Q: A phenylalanine near the end of the target's chain, at the tip of a strand, sits in the middle of this site. What protein does it belong to, and what faces it?

A: The target is an AgmX/PglI C-terminal domain-containing protein from Xanthomonadaceae, possibly just one domain of it, and the binder is a nanobody. All structures and binding outcomes here are computed, not measured.

Q: Take these sequences, each numbered consecutively from its first residue.

Target: MTAFILLALQLATAPVSFEQAKVLADSYEASLSPSAKLALVKTQGGALGAAFEKCGSLAESPIKPFTVVAHVSEIGATDQTWLSGNSSLAQCVQRKLSTATFPANGGRSFYTSYEFTFEP

Starting nanobody: QVQLVETGGGLVQAGGSLRLSCAASGSTSSILAVGWFRQAPGKEREFVATILWFNGRTYYADSVKGRFTISRDNGKNMVYLQMHSLKPEDTAIYYCAAKVFGLKVTLRDYDYWGQGTQVTVSS

Modelled complex:
């Protein structure tokens, strides 16, 4: 029983790709009320601002777009991230965002994304 | 939520100088950019200058290049617009605006706006 359950969990927990994580983030974000989405964006804005304060010297001209997807645990801690983008700025921001915290979501984990498309 | 307050407007003679200040408060850790816009009577609001928070890069409208300078205080939430060689056509209400990080970031759409400060340039 125990060995079978562990094997089934291993098969059911195949690694989540950036694309799969992004779909989960979009689905979660689409489920939010307007006020909950504003609160989420405000938390994301703070986390991105702090990350850019540390990473901003790596920005190129022009700044290339990137997206970070995060999985947020039941206690509001980021415990995994995925990156789309390969610039030094993007990689630095991903590392800083891996320590970001969110208000607890009623004890449920969730996926969310930080999308940066810089168009001067 | 970001609040912006402009100061430093007033009456100045053509060829003169003026320095506008913008104080930002509230959730300022999420600021991406602060810019200045202006609106003359009967005209649409137009872009003047912007500064990126994280690297200090600046952008200017062609009509003010070489005459206006945007800057910020390190460690403070203050942004300045130094205006030199002022002309009567610079007469307008000047607005400070902030762009914050979010789902999509562009420098054309600013999220928070001040109440504006009047600049009048007399001949």
């Amino acid at each position: 029983m125990t060995a079978f359950i562990l094997l089934a969990l291993q098969l059911a927990t195949a690694p989540v790709s950036f694309e799969q994580a992004k779909v989960l983030a979009d689905s979660y974000e689409a489920s939010l009320s307007p006020s909950a989405k504003l609160a989420l964006v405000k938390t994301q804005g703070g986390a991105l601002g702090a990350a850019f304060e540390k990473c901003g010297s790596l920005a190129e001209s022009p700044i290339k777009p990137f997206t970070v997807v995060a999985h947020v645990s039941e206690i509001g801690a980021t415990d995994q991230t995925w990156l789309s983008g390969n610039s030094s700025l993007a990689q630095c921001v991903q590392r800083k965002l891996s320590t970001a915290t969110f208000p607890a979501n009623g004890g449920r984990s969730f996926y969310t994304s930080y999308e940066f498309t810089f168009e001067p | 939520q970001v609040q912006l307050v402009e100061t430093g407007g007033g009456l100045v003679q053509a060829g003169g100088s003026l320095r506008l200040s913008c104080a930002a408060s509230g959730s300022t850790s999420s600021i991406l950019a602060v810019g200045w816009f202006r609106q003359a009577p009967g005209k649409e609001r137009e872009f003047v200058a912007t500064i990126l928070w994280f690297n200090g890069r600046t952008y200017y409208a062609d009509s003010v290049k070489g005459r206006f300078t945007i800057s910020r205080d390190n460690g403070k939430n203050m942004v300045y617009l130094q205006m030199h060689s002022l002309k009567p056509e610079d007469t307008a209400i000047y607005y400070c605006a902030a762009k914050v990080f979010g789902l999509k970031v562009t420098l054309r759409d600013y999220d928070y706006w001040g109440q504006g400060t009047q600049v009048t340039v007399s001949s």

How do they meet?

A: That phenylalanine is the target's Phe116, touched by the binder's Leu32 in CDR1 and by Phe101 and Val105 in CDR3. CDR3 also reaches the neighbouring helices, while CDR2 lies near the target's Phe52, Ser61 and C-terminal tail. Each round changes the parent, meaning the best design so far.

Q: Is R57Q, in CDR2, a predicted gain or loss for binding?

A: Seemingly a large gain. Arg57 only rests against the target's Ser61, whereas Gln57 hydrogen-bonds to it and reaches Ile63. A shorter, neutral amide may suit this loop better. The binder's Lys104 also gains a salt bridge to the target's Glu29 and a hydrogen bond to the Ser113 backbone. This becomes the parent.

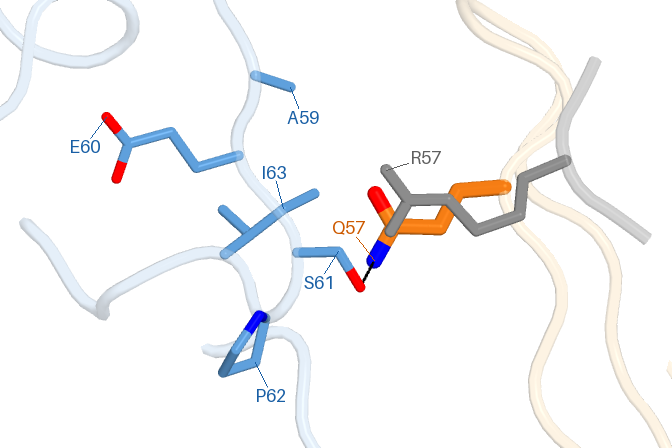
R57Q beside the target's Ser61 and Ile63, with the old side chain gray, the new one orange and target residues blue. Only one of the repeated predictions is pictured each time, with dashes for its possible hydrogen bonds; some don't hold up in repeat predictions, and the text doesn't count them.

Q: Would V105T, in CDR3, make a stronger or weaker candidate?

A: Weaker, the prediction says. Like valine, threonine touches the target's Phe116 and keeps backbone hydrogen bonds to Glu115 and Thr117. The cost may lie elsewhere, since the Gln57 bond to Ser61 and the Lys104 bridge to Glu29 disappear. Val105 stays.

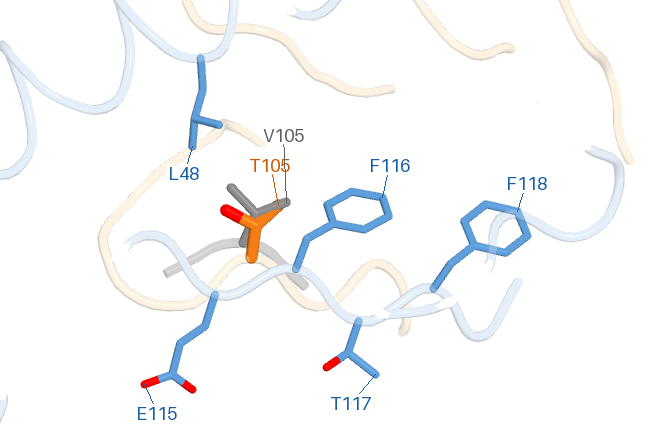
V105T near the target's Glu115, Phe116 and Thr117.

Q: Would L32Y, in CDR1, compromise the binder's hold?

A: Yes, severely, in the prediction. The parent's Leu32 lies against the target's Phe118, but the tyrosine variant cannot be placed reliably. Its bulk or its hydroxyl might be responsible; there are no trustworthy contacts to tell us. The change is dropped.

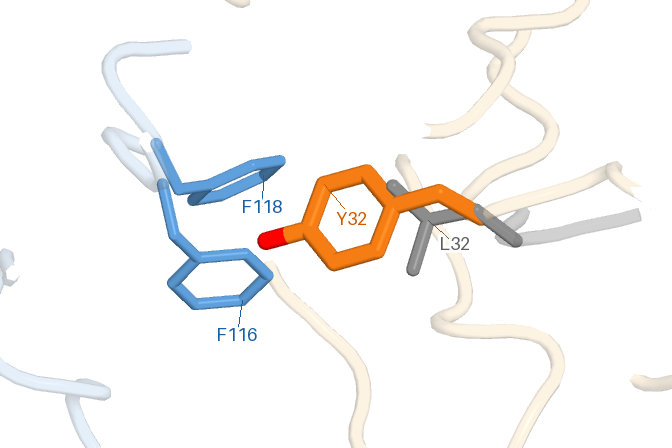
L32Y with the target's Phe116 and Phe118.

Q: If we introduce Q57K, should we expect improvement?

A: No, expect a steep decline. Lysine only grazes the target's Ser61, giving up glutamine's hydrogen bond and its contact with Ile63. Since arginine also fares poorly, this spot seems to prefer a neutral amide to a long, positive side chain. Gln57 remains.

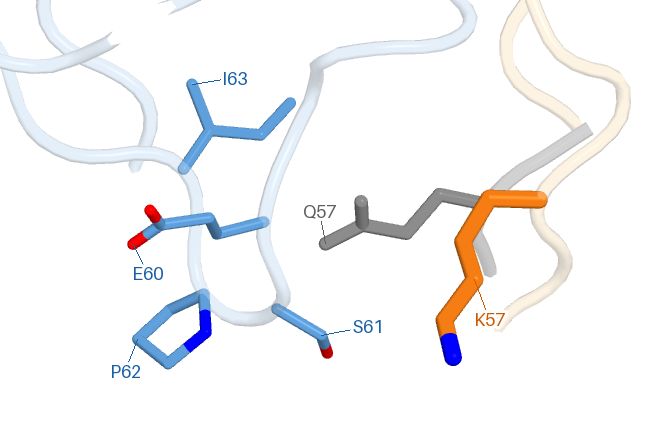
Q57K beside the target's Ser61 and Ile63.

Q: If the binder carries V105I, does binding get stronger?

A: No, it is predicted to weaken greatly. Isoleucine keeps valine's backbone bonds and Phe116 contact, but the binder's Leu103 leaves the target's Tyr114, and Lys104 loses its bond to the Ser113 backbone. The extra carbon perhaps nudges the loop. The parent stands.

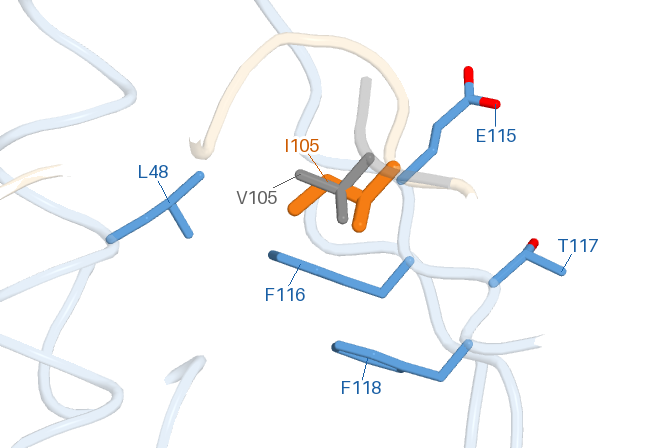
V105I near the target's Leu48, Phe116 and Phe118.

Q: Is R108K, further along CDR3, a gain or a loss?

A: A predicted loss. Either side chain merely brushes the target's Glu119 and Pro120, so local contacts explain little, though the binder's Lys104 stops hydrogen-bonding to Ser113. Keeping the positive charge is apparently not enough, and Arg108 stays.

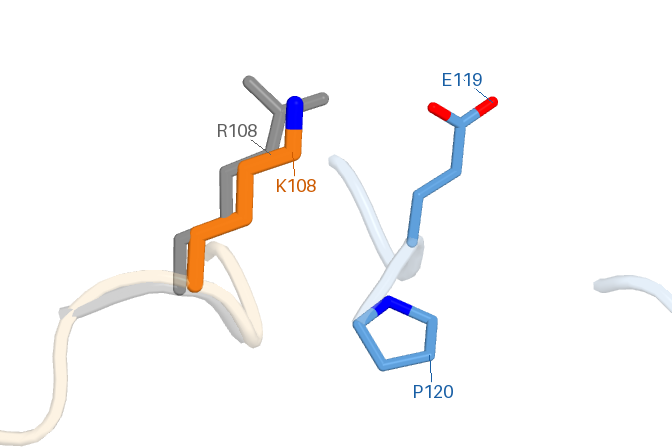
R108K beside the target's Glu119 and Pro120.

Q: Would V105T together with T106S be stronger or weaker?

A: Stronger, by the model. Thr105 keeps valine's contacts, and Ser106, like threonine, only skims the target's Thr117. The binder's Phe101 gains Phe116 and Leu103 gains Glu29, while Lys104 loses its bonds to Glu29 and Ser113. Because V105T alone is a loss, serine makes the difference in this pairing, possibly by letting the loop settle differently. Both changes enter the parent.

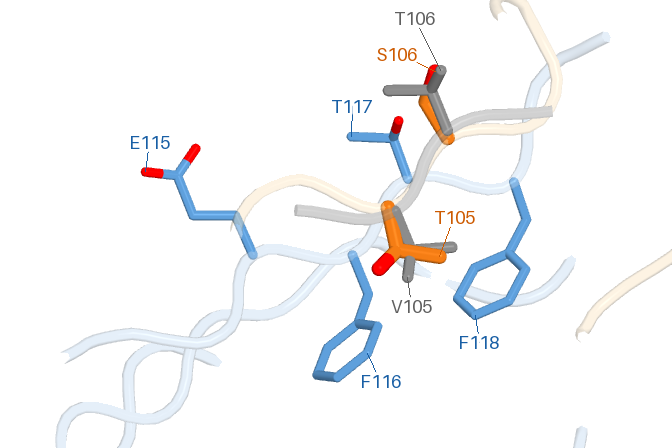
V105T and T106S along the target's Glu115 to Phe118.

Q: Would L103V with L107F, both in CDR3, compromise the hold?

A: Yes, a much looser hold is predicted. Leu103 touches the target's Glu29, Leu40 and Val41 and makes a backbone bond to Glu115; the shorter valine retains only Val41. Leu107 lies against Phe118 and Pro120, whereas phenylalanine finds no lasting contact. Either change could be responsible, and neither is kept.

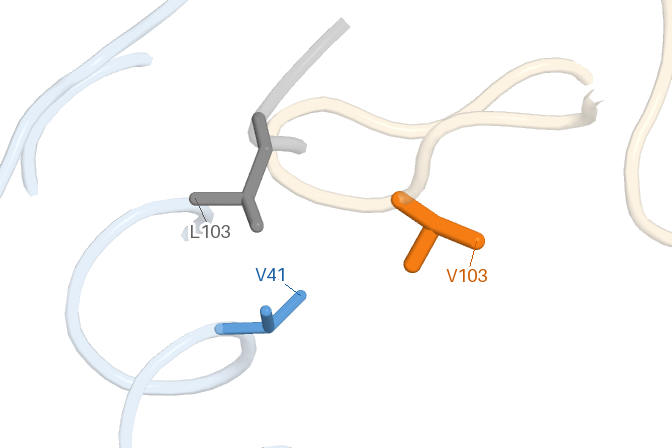
L103V near the target's Val41, with the old binder laid onto the new pose.

Q: Should we expect L32F to improve the binder?

A: Yes, improvement is expected. Phenylalanine meets the target's Phe118, as leucine does, but offers a broader, aromatic face. The binder's Leu107 also picks up Glu119. This suggests that tyrosine's difficulty is its hydroxyl rather than its ring, although that comparison involves a different parent. Phe32 is carried forward.

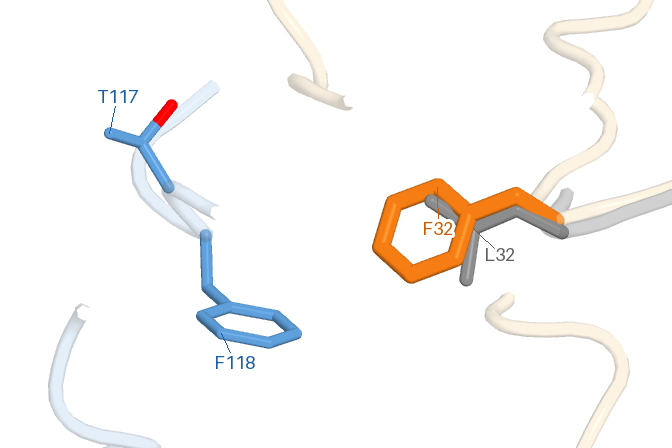
L32F beside the target's Thr117 and Phe118.

Q: With T105I, does binding get stronger?

A: No, the model has it weakening sharply. Isoleucine preserves the backbone pairing and Phe116 contact, yet the binder's Phe101 leaves Phe116, Phe54 leaves Phe118, and Gln57 leaves Ile63. Isoleucine loses against both valine and threonine, which suggests limited room. Thr105 stays.

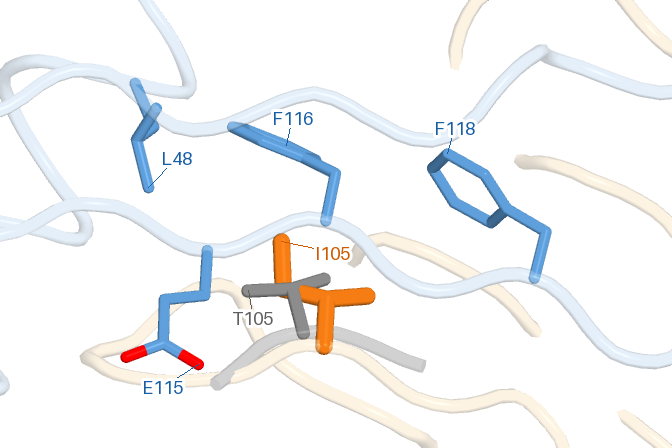
T105I near the target's Leu48, Phe116 and Phe118.

Q: Is L107Y a gain or a loss?

A: A large predicted loss. Leucine spans the target's Phe118, Glu119 and Pro120. Tyrosine misses Pro120, as does the binder's framework residue Phe47 in this variant. A rigid ring may fit this tail poorly, consistent with the Phe107 variant. Leucine is retained.

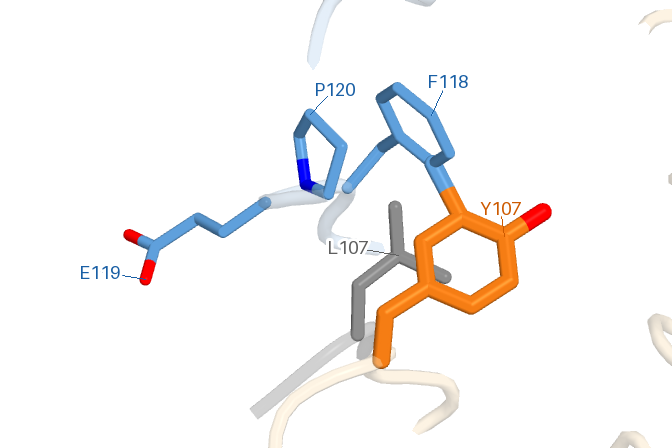
L107Y beside the target's Phe118, Glu119 and Pro120.

Q: Would Y59F in CDR2 plus F101L in CDR3 make a stronger or weaker candidate?

A: Much weaker, as modelled. Phe59 still meets the target's Pro120, as tyrosine does. Leu101 keeps Leu48 and Phe52 but gives up Gly49 and Phe116, so it seems too small to bridge helix and strand. The missing hydroxyl at 59 could also matter, since the changes come together. Both are discarded.

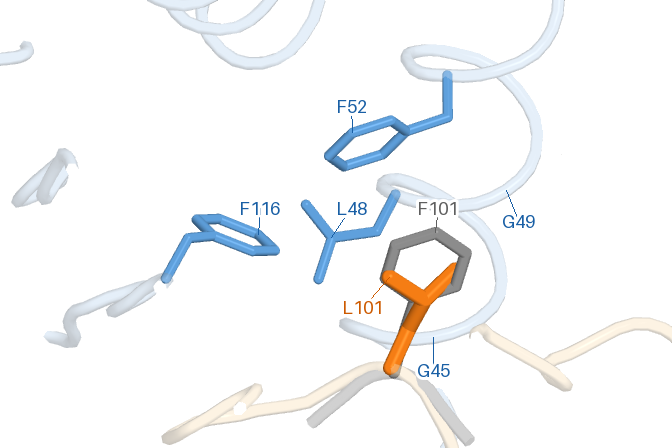
F101L among the target's Leu48, Gly49, Phe52 and Phe116.

Q: Would Y59K compromise the hold?

A: Yes, it is expected to loosen greatly. Lysine still touches the target's Pro120, but the binder's Leu107 loses both Glu119 and Pro120. Aromatic rings nest well against proline, and a flexible, charged chain probably supports the tail less well. Tyr59 stays.

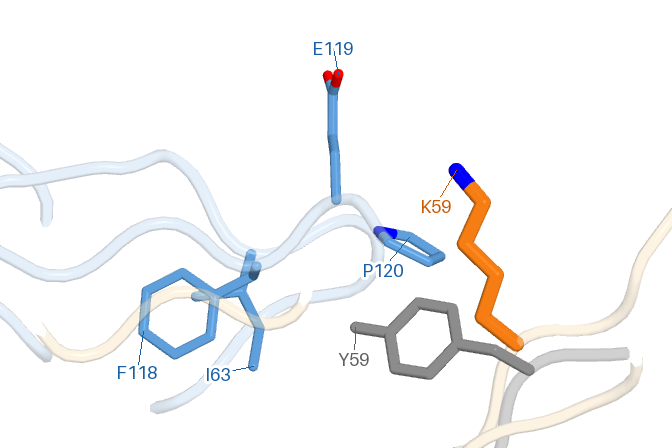
Y59K near the target's Phe118, Glu119 and Pro120.

Q: If we introduce F54L in CDR2 and S106Y in CDR3, should we expect improvement?

A: No, expect a major decline. In the parent, Phe54 covers the target's Phe52, Gly56 and Phe118, while Ser106 just grazes Thr117. The variant has no dependable modelled position, so the lost ring at 54 cannot be separated from the added bulk at 106. The parent is unchanged.

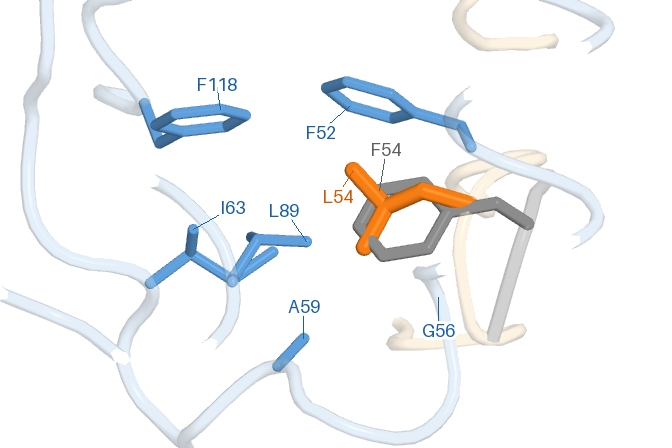
F54L with the target's Phe52, Gly56 and Phe118.

Q: If the binder carries K104R and T105V, does binding get stronger?

A: No, it is predicted to be far weaker. Lys104 rests against the target's Glu115. Arginine forms salt bridges with Glu115 and Asp26, but also approaches the like-charged Lys22. Val105 keeps threonine's contacts, while the binder's Phe54 loses Phe118 and Phe101 loses Phe116. The new bridges apparently fail to compensate, and neither change can be singled out. Both are dropped.

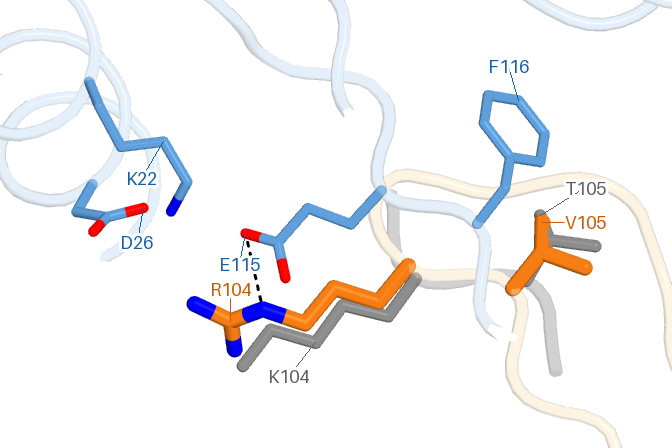
K104R and T105V near the target's Lys22, Asp26, Glu115 and Phe116.

Q: Is Y59H with R108Y a gain or a loss?

A: A heavy loss, the model suggests. His59 keeps tyrosine's contact with the target's Pro120. In this parent, Arg108 forms a salt bridge with Glu119, hydrogen-bonds to its backbone and touches Pro120; tyrosine only brushes Glu119. Losing that charge pairing is a plausible cause, though histidine may contribute. Neither is kept.

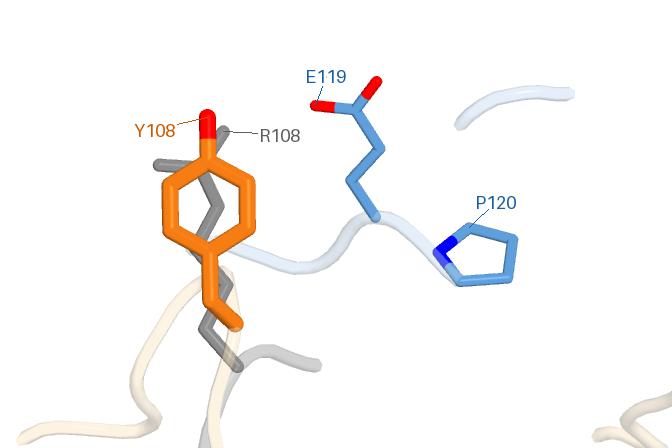
R108Y beside the target's Glu119 and Pro120.

Q: Which design is best overall?

A: The one carrying L32F, R57Q, V105T and T106S. It is predicted to bind far better than the start, with a confidently modelled interface.

Its sequence: QVQLVETGGGLVQAGGSLRLSCAASGSTSSIFAVGWFRQAPGKEREFVATILWFNGQTYYADSVKGRFTISRDNGKNMVYLQMHSLKPEDTAIYYCAAKVFGLKTSLRDYDYWGQGTQVTVSS

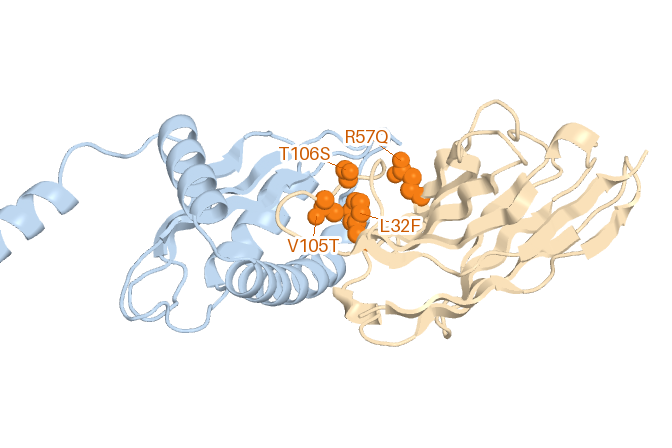
The whole final complex, with the target pale blue, the binder pale orange and side chains that differ from the start as orange spheres.

Q: What does this target want from a binder?

A: The predictions favor a CDR3 whose backbone, at Leu103 and Thr105, pairs with the target's Glu115 and Thr117, surrounded by well-fitted hydrophobic side chains. The binder's Phe32 and Phe54 meet Phe118, Phe101 bridges the target's Phe52 helix and Phe116, and Leu103 reaches Val41. Along the target's tail, they favor leucine at binder position 107, tyrosine at 59 against Pro120, and arginine at 108 for Glu119. Neutral glutamine suits 57, and threonine suits 105 when serine follows it.

They disfavor tyrosine at 32, positive charge at 57, lysine at 59 or 108, isoleucine at 105 and rings at 107. Shrinking 54, 101 or 103, enlarging 106, or putting arginine at 104 also looks risky, though that evidence comes only from paired changes.